Scientist: A tryptophan sits amid the largely nonpolar helical site on our target, an exostosin GT47 domain-containing protein from Panagrolaimus.

The target sequence is MANNLTPFDKRTTLLFISFSPYTPLRSKALKYFKNAFNNNQNVEINEAFTEWPIYLSKSGNAKFILSPPGNGIDPHRNWEALSMGAVPIVLNQSEFQSLFDDMPVMVVNDWSEVTEANMEKFIHERLTNNFSKDEIPWRPKLWLRYWLTKIMNAKFDYIKHNC

The starting minibinder, 82 residues long, is SEEMEAAREALREEYPGSTAAEIREIGLELADVLVDAAEAYHEANANGTDEEIQEAMDAFYQAYLEFWASYDLLEEKGKEES

Predicted structure:
């Protein structure tokens, strides 16, 4: 199952950015990355709506996928990246810190931390920490379900305590 | 978006009296379906015919919509109960 994905080191897109800028945070993020990675051949920024087949193809060839926050606990992009074997890049939010502790997720405190150097550093450290070996990619069913279970339960708990 | 709204409407119609807790349980079952559909897509994409790939891709998308619709409906039910 995991061997049906493009191997991480064979992927040719370093960073794929493709989300709808429905919120001020997402719009600001898109503007930042368009400026920061202007004409960068390793970074693909897709501002238009992307049909599902094209999104799957592009995300399956990306090493990193930007996963900006939605409203509350709303990490659709995060799960999409994981399901395609990519590393989601997320902003550190204290309420959700435990969701990422044992996951192949690059957590940043500010979008300015998303640089080619830092992404390459994450890749190097993951290779030495066995992310690229066998454990995570070859257990996708259990790991991906575990993630969906965590986010559904976190949403339920959030509603109970804040509504 | 139109497809996501349709998926939310379909869930509301299927489970009109459900509580937030019941929607959570439905969502966990839909999570299993989504993971299975993603795995089936990867298998078809690697080994299938064009038609098998298209069928698996459509099933993956449908399962994706249904799970996230349940996630959204959970919030709606929680607000109604508060």
């Amino acid at each position: 199952m995991a061997n049906n994905l493009t191997p991480f080191d064979k992927r040719t897109t370093l960073l794929f950015i493709s989300f709808s800028p429905y919120t001020p945070l997402r719009s600001k993020a898109l503007k930042y990355f368009k400026n920061a990675f202007n004409n960068n051949q390793n970074v693909e920024i897709n501002e238009a709506f992307t049909e599902w087949p094209i999104y799957l193809s592009k995300s399956g060839n990306a090493k990193f996928i930007l996963s900006p926050p939605g409203n509350g606990i709303d990490p659709h992009r995060n799960w999409e990246a994981l399901s395609m074997g990519a590393v989601p890049i997320v902003l550190n939010q204290s309420e959700f810190q435990s969701l990422f502790d044992d996951m192949p997720v690059m957590v940043v405190n500010d979008w300015s931390e998303v640089t080619e150097a830092n992404m390459e550093k994450f890749i190097h450290e993951r290779l030495t920490n066995n992310f690229s070996k066998d454990e995570i990619p070859w257990r996708p069913k259990l790991w991906l379900r575990y993630w969906l279970t965590k986010i559904m339960n976190a949403k339920f708990d959030y509603i109970k305590h804040n509504c | 978006s139109e497809e996501m709204e349709a998926a939310r409407e379909a869930l509301r119609e299927e489970y009109p009296g459900s509580t937030a807790a019941e929607i959570r349980e439905i969502g966990l079952e839909l999570a299993d379906v989504l993971v299975d559909a993603a795995e089936a897509y990867h298998e078809a994409n690697a080994n299938g015919t064009d038609e098998e790939i298209q069928e698996a891709m459509d099933a993956f998308y449908q399962a994706y919509l249904e799970f996230w619709a349940s996630y959204d409906l959970l919030e709606e039910k929680g607000k109604e109960e508060s």

How do they meet?

Colleague: The binder's second and third helices cover that tryptophan, W79, and the target helix running from P140 to I159. Every structure and outcome here is a computer prediction of binding, with nothing measured. Each round makes swaps in the best binder so far, the reference.

Scientist: Round one changes R to Y at position 24, A to V at position 38 and E to T at position 75. On the target, R24 touches N153 and F156, A38 grazes W79, and E75 meets I159 and salt-bridges K155. What happens?

Colleague: The variant ranks higher and becomes the reference. Y24 keeps the hydrogen bond to N153 and adds target M152, V38 rests against W79, and T75 hydrogen-bonds to K155. Extra nonpolar packing may explain it, though no swap is isolated.

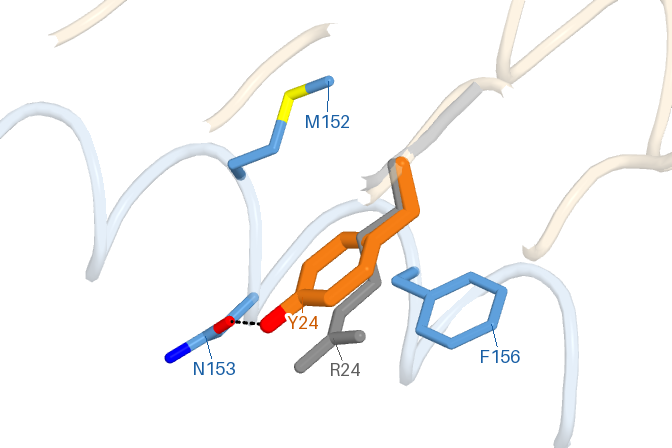
R to Y at position 24 beside target M152, N153 and F156, with the old side chain gray, the new orange and the target blue. These views use one predicted model apiece and draw its polar contacts as dashes; the text follows the consensus of the predictions, so the two can differ.

Scientist: Next come Y to F at position 24, W to F at position 68 and K to E at position 79. Y24 bonds to target N153, W68 touches target P75, H76, W79 and I151, and binder K79 grazes C163.

Colleague: Predicted binding is weaker. Both phenylalanines keep their packing partners, but F24 lacks the hydroxyl for bonding to N153, a plausible cost.

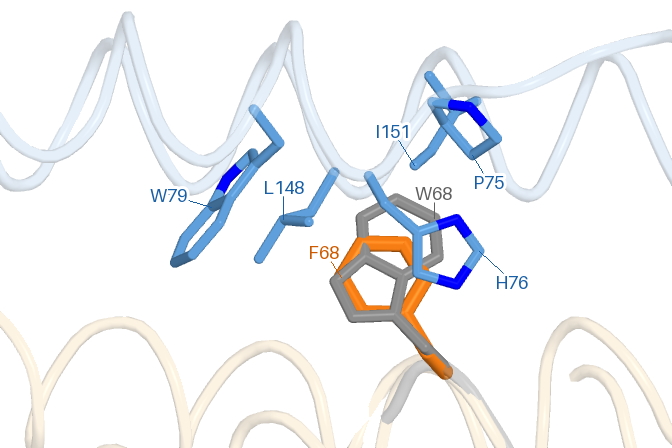
W to F at position 68, near target P75, H76, W79 and I151.

Scientist: What about V to L at position 35, Y to M at position 64 and Y to E at position 71? On the target, V35 meets K141, L144 and R145; Y64 meets W52 and E80; Y71 meets P75, I151, M152 and K155.

Colleague: The ranking is about level, so the reference stays. L35 trades target K141 for L148, M64 loses a hydrogen bond to E80, and E71 keeps only M152 and K155. These positions may be tolerant, or the effects may cancel.

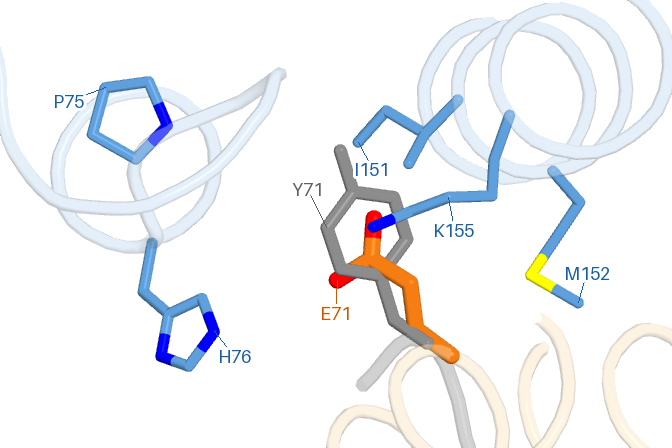
Y to E at position 71, near target P75, I151, M152 and K155.

Scientist: And A to D at position 31, A to I at position 46 and S to L at position 70? The alanines touch target L148 and N4 respectively, and S70 grazes M152.

Colleague: The calculation strongly disfavors them and finds no reliable binding arrangement. Burying a charged aspartate against target L148 is one likely cause.

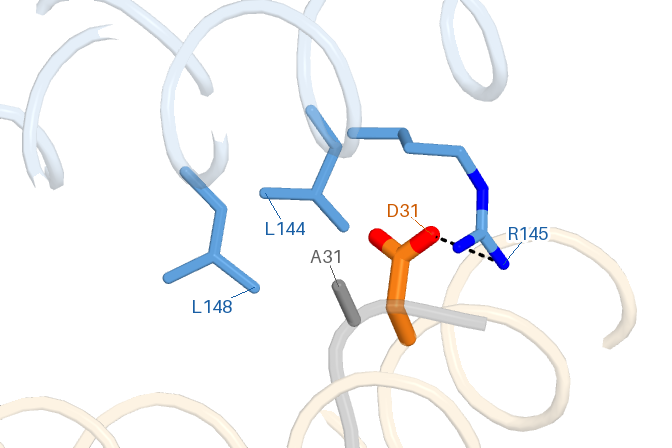
A to D at position 31, near target L144, R145 and L148.

Scientist: Round five has W to F at position 68, L to V at position 73 and G to M at position 78. W68 lies against the target's W79 patch, L73 has no lasting contact, and G78 skims I159 and C163.

Colleague: It ranks far lower. M78 reaches target F156, but F68 loses I151, and binder Y24 and L28 lose N153 and M152 respectively. The methionine may displace neighboring packing.

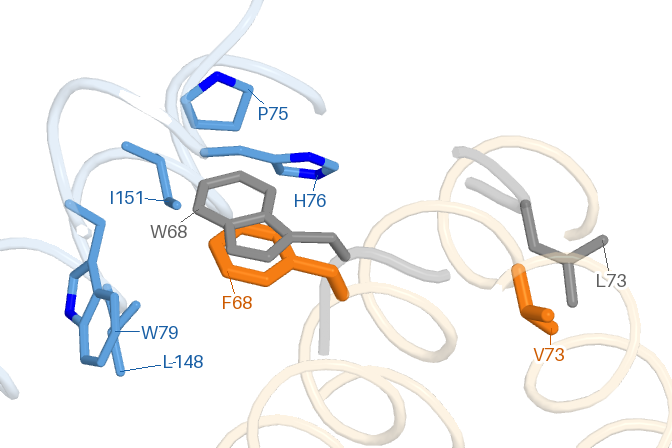
W to F at position 68 and L to V at position 73, with target H76, W79 and I151.

Scientist: Consider E to K at position 39, F to L at position 67 and L to I at position 74. On the target, E39 grazes K141, F67 covers L148 and M152, and L74 meets K155, F156 and I159.

Colleague: These are expected to reduce affinity. L67 keeps its partners, but K39 brings positive charge near K141, and I74 retains only K155. Repulsion and lost packing could both contribute.

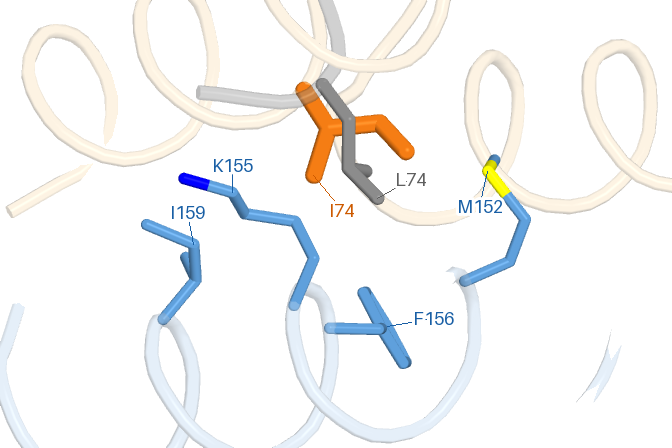
L to I at position 74, near target K155, F156 and I159.

Scientist: How about Y to I at position 41, H to Y at position 42 and E to R at position 43? Y41 touches target L56 and M84, H42 touches L5 and M84 and bonds to the S83 backbone, and E43 bonds to N4.

Colleague: Predicted binding is much weaker. I41 meets target L5, and Y42 meets L5 and P140. Both hydrogen bonds and both M84 contacts disappear, suggesting this patch needs a precise fit.

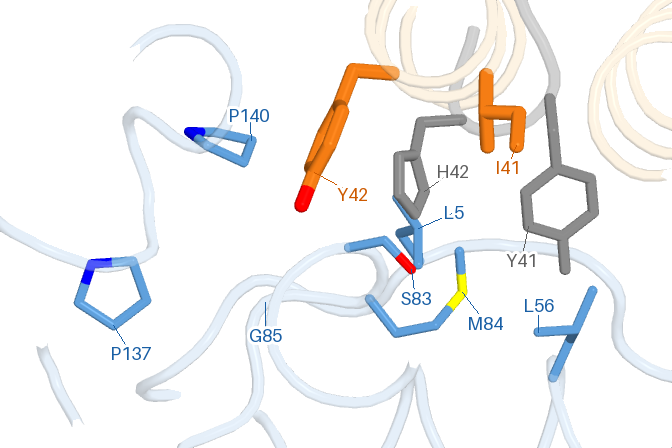
H to Y at position 42 and Y to I at position 41, near target L5, L56, S83 and M84.

Scientist: Round eight brings F to L at position 60, W to F at position 68 and K to T at position 77. F60 touches target W52 and L56, W68 touches P75, H76, W79 and I151, and K77 has no regular partner.

Colleague: This set is favored and carried forward. L60 sits against W52 and W79, F68 gives up P75, and binder V38 and Y64 gain target L144 and W79 respectively. Smaller side chains may let the helices settle differently. F68 also appears in two disfavored variants, so it cannot simply take the credit.

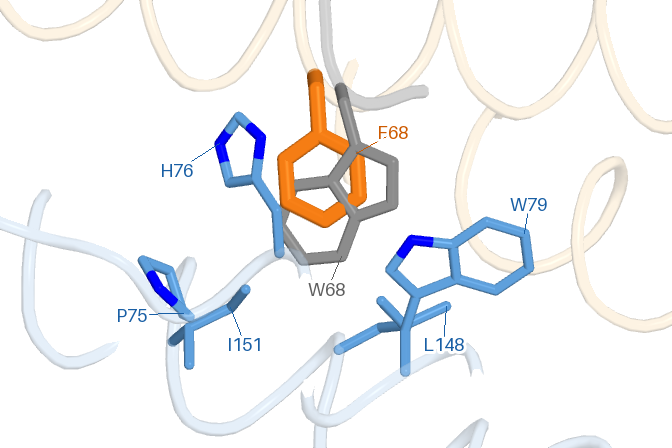
W to F at position 68, near target P75, H76, W79 and I151.

Scientist: Then E to D at position 29, H to Q at position 42 and Y to K at position 64? E29 has no stable contact, H42 meets target L5, S83 and M84, and Y64 meets W79.

Colleague: That ranks lower. Q42 preserves the backbone bond but loses M84, while K64 still touches W79. Rings may suit these nonpolar partners better.

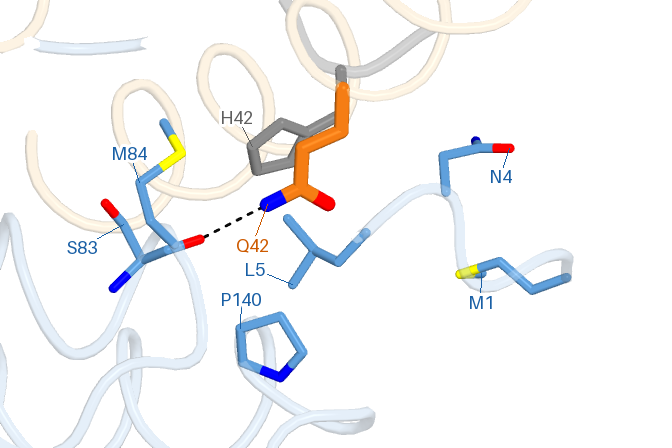
H to Q at position 42, near target L5, S83 and M84.

Scientist: Take Y to V at position 24, L to F at position 60 and L to F at position 74. On the target, Y24 spans M152, N153 and F156, L60 meets W52 and W79, and L74 meets K155, F156 and I159.

Colleague: The combination is computed to be very unfavorable. Both phenylalanines keep the leucines' partners, but V24 reaches only F156. Its short, nonbonding side chain is a likely liability.

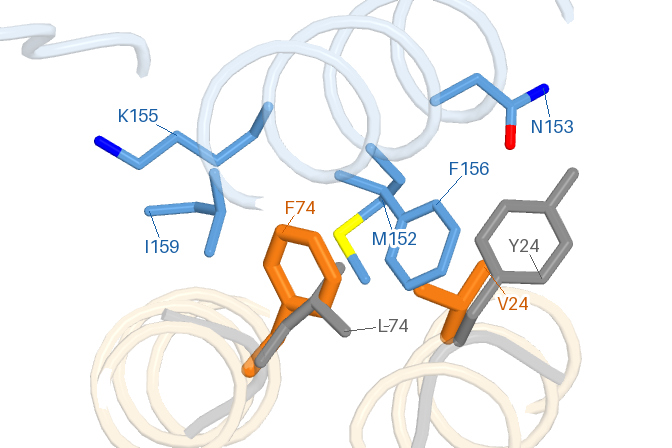
L to F at position 74 and Y to V at position 24, near target M152, N153, F156 and I159.

Scientist: What of L to V at position 34, A to G at position 46 and Y to F at position 64? L34 bridges target W79 and L148, A46 touches N4, and Y64 touches W79.

Colleague: The calculation disfavors them. F64 keeps its contact, but V34 falls short of W79 and G46 hardly reaches N4, so thinner packing may be responsible.

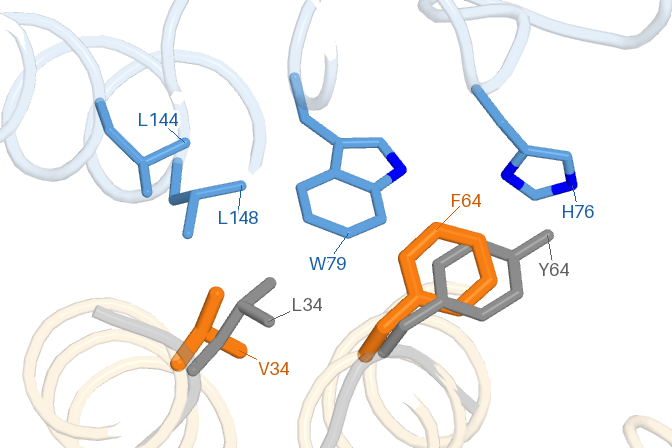
Y to F at position 64 and L to V at position 34, near target W79 and L148.

Scientist: Round twelve tries A to E at position 21, E to W at position 39 and Y to G at position 71. A21 touches target F156, E39 salt-bridges K141, and Y71 covers P75, I151, M152 and K155.

Colleague: Predicted binding is stronger, making this the reference. E21 keeps F156, G71 makes little contact, and W39 lies against target P140 and K141. Its broad ring on proline and lysine carbons may outweigh the lost salt bridge.

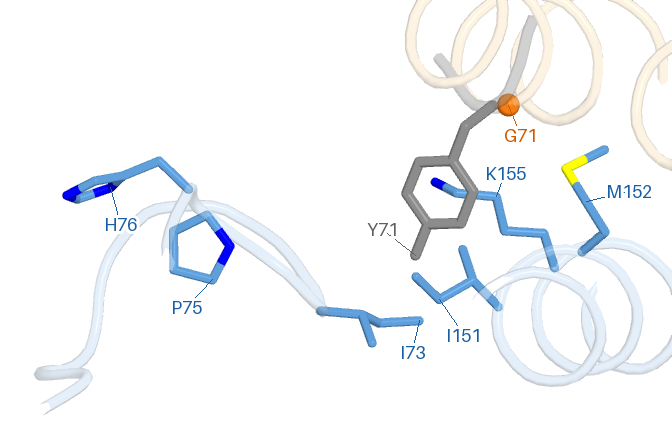
Y to G at position 71, near target P75, I151, M152 and K155.

Scientist: Now V to L at position 38, F to V at position 67 and T to F at position 75? V38 touches target S83 and L144, F67 covers L148, I151 and M152, and T75 skims K155 and I159.

Colleague: They rank far lower, with no dependable complex to inspect. Crowding at 38 or a cavity at 67 is conceivable.

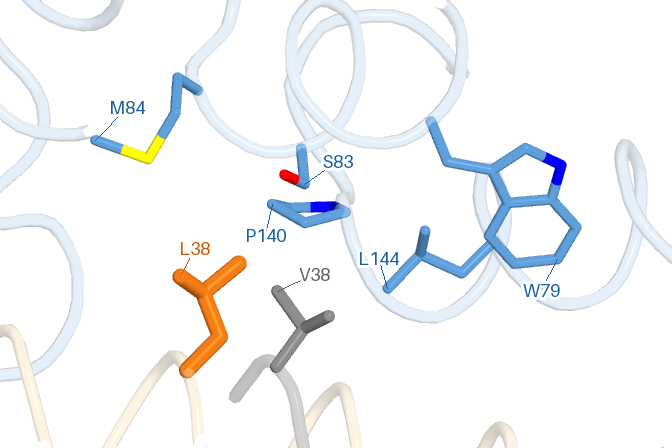
V to L at position 38, near target W79, S83 and L144.

Scientist: And Y to F at position 24, L to F at position 34 and V to A at position 35? Y24 bonds to target N153, L34 meets W79 and L148, and V35 meets K141, L144 and R145.

Colleague: Expected affinity drops sharply. F24 loses the hydrogen bond, A35 loses K141, and binder V38 leaves target S83. F34 keeps its partners, though its bulk may shift the helix.

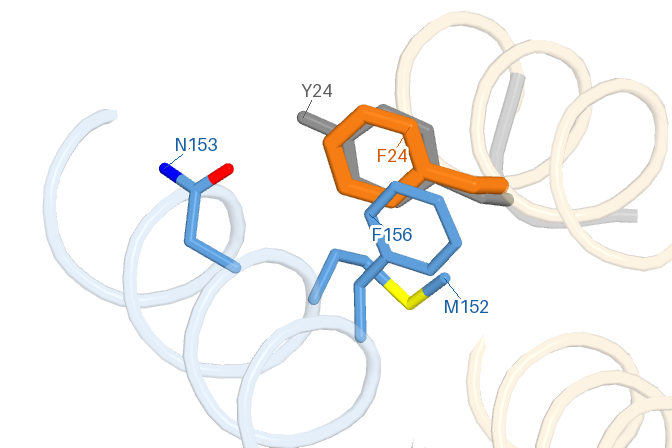
Y to F at position 24, near target M152, N153 and F156.

Scientist: Next are E to V at position 21, V to Q at position 38 and F to G at position 67. The old residues touch target F156, the S83 and L144 pair, and the L148 patch, respectively.

Colleague: These are heavily disfavored, and the binder's placement is uncertain. Burying a polar amide and removing a large ring could both undermine the nonpolar center.

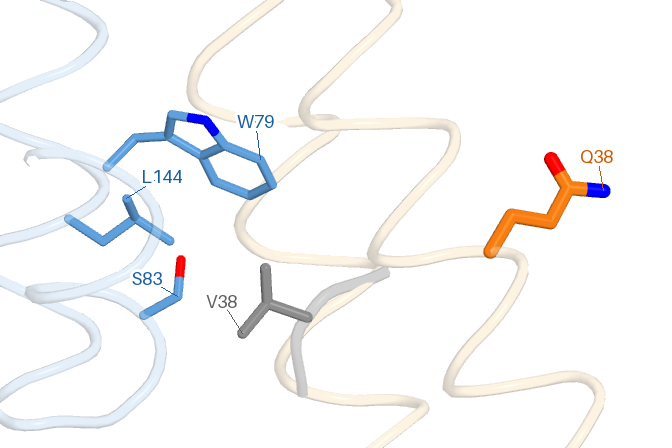
V to Q at position 38, overlaid on the reference pose, with target W79, S83 and L144.

Scientist: What follows from A to L at position 20, Y to Q at position 24 and L to W at position 74? A20 grazes target F156, while Y24 and L74 both have M152 and F156 among their partners.

Colleague: Much weaker predicted binding. L20 finds no lasting partner. Q24 still bonds to target N153, but neither it nor W74 touches M152, suggesting that the hydrogen bond needs packing around it.

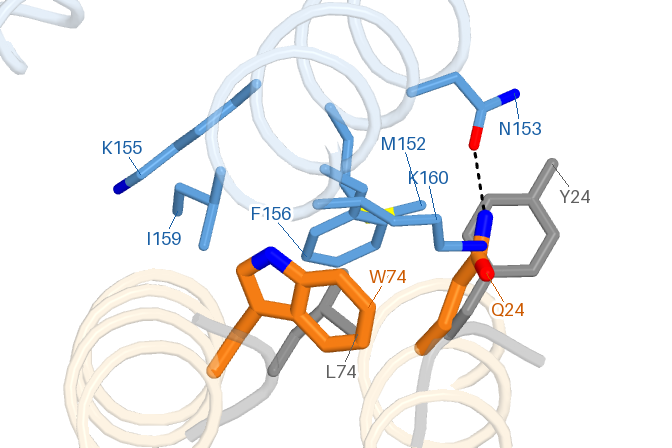
L to W at position 74 and Y to Q at position 24, near target M152, N153, F156 and I159.

Scientist: How do L to A at position 28, H to F at position 42 and L to E at position 74 fare? L28 touches target T149 and M152, H42 bonds to S83, and L74 covers the F156 patch.

Colleague: They rank far lower, and no trustworthy arrangement emerges. Presumably, losing two leucines and a hydrogen-bonding ring removes too much support.

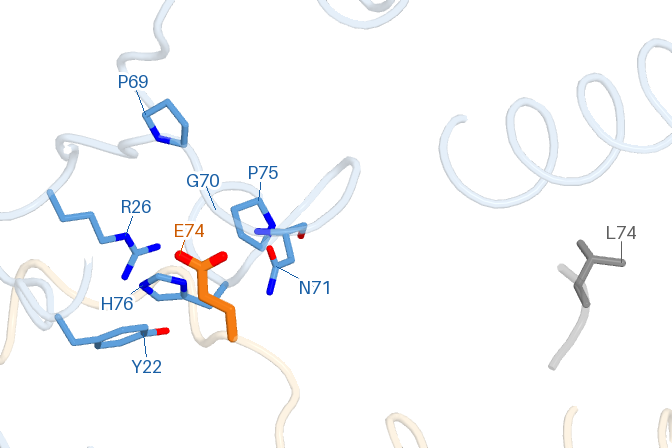
L to E at position 74, overlaid on the reference pose, with target Y22, R26, P75 and H76.

Scientist: Round eighteen has M to R at position 4, G to Y at position 71 and T to K at position 77. Only G71 approaches the target, brushing M152 and K155.

Colleague: The ranking hardly moves, and the reference stands. Y71 contacts target I73, I151, M152 and K155, and binder T75 regains its K155 bond. The added contacts don't explain the level result.

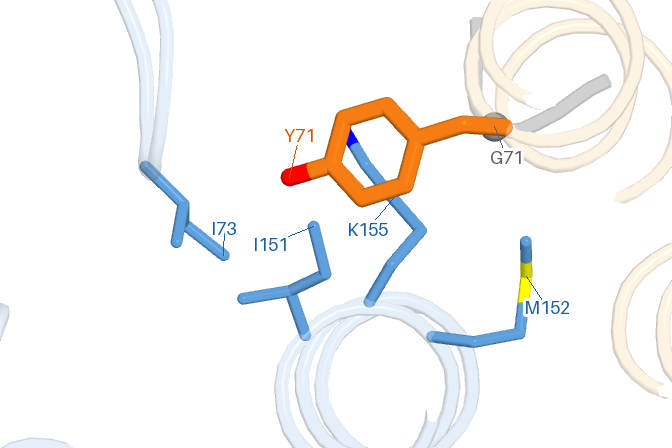
G to Y at position 71, near target I73, I151, M152 and K155.

Scientist: Which design leads overall?

Colleague: The one combining rounds one, eight and twelve, which ranks far higher than the start: SEEMEAAREALREEYPGSTAEEIYEIGLELADVLVDAVWAYHEANANGTDEEIQEAMDALYQAYLEFFASGDLLTETGKEES

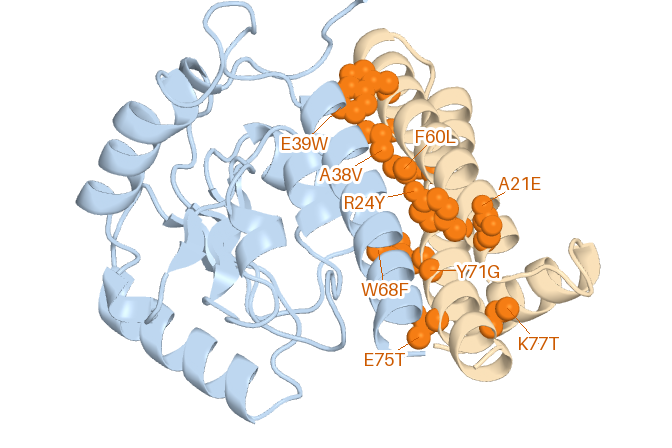
The final complex, with the target pale blue, the binder pale orange and side chains that differ from the start as orange spheres.

Scientist: So what does this target want?

Colleague: The swaps come in groups, so individual preferences are inferences. The predictions favor a closely fitted nonpolar center, with binder A31, L34, V35, V38, L60, F67 and F68 around target W79, L144, L148 and I151. Near target M152 and F156, they favor leucines at 28 and 74 and a tyrosine at 24 that both packs and hydrogen-bonds. At the other end, they favor binder rings W39, Y41 and H42, with H42 bonding to the target backbone. Position 71 appears tolerant. They disfavor charged or polar groups in the center, positive charge beside target K141, shrinking binder F67, and adding bulk to V38 or L74.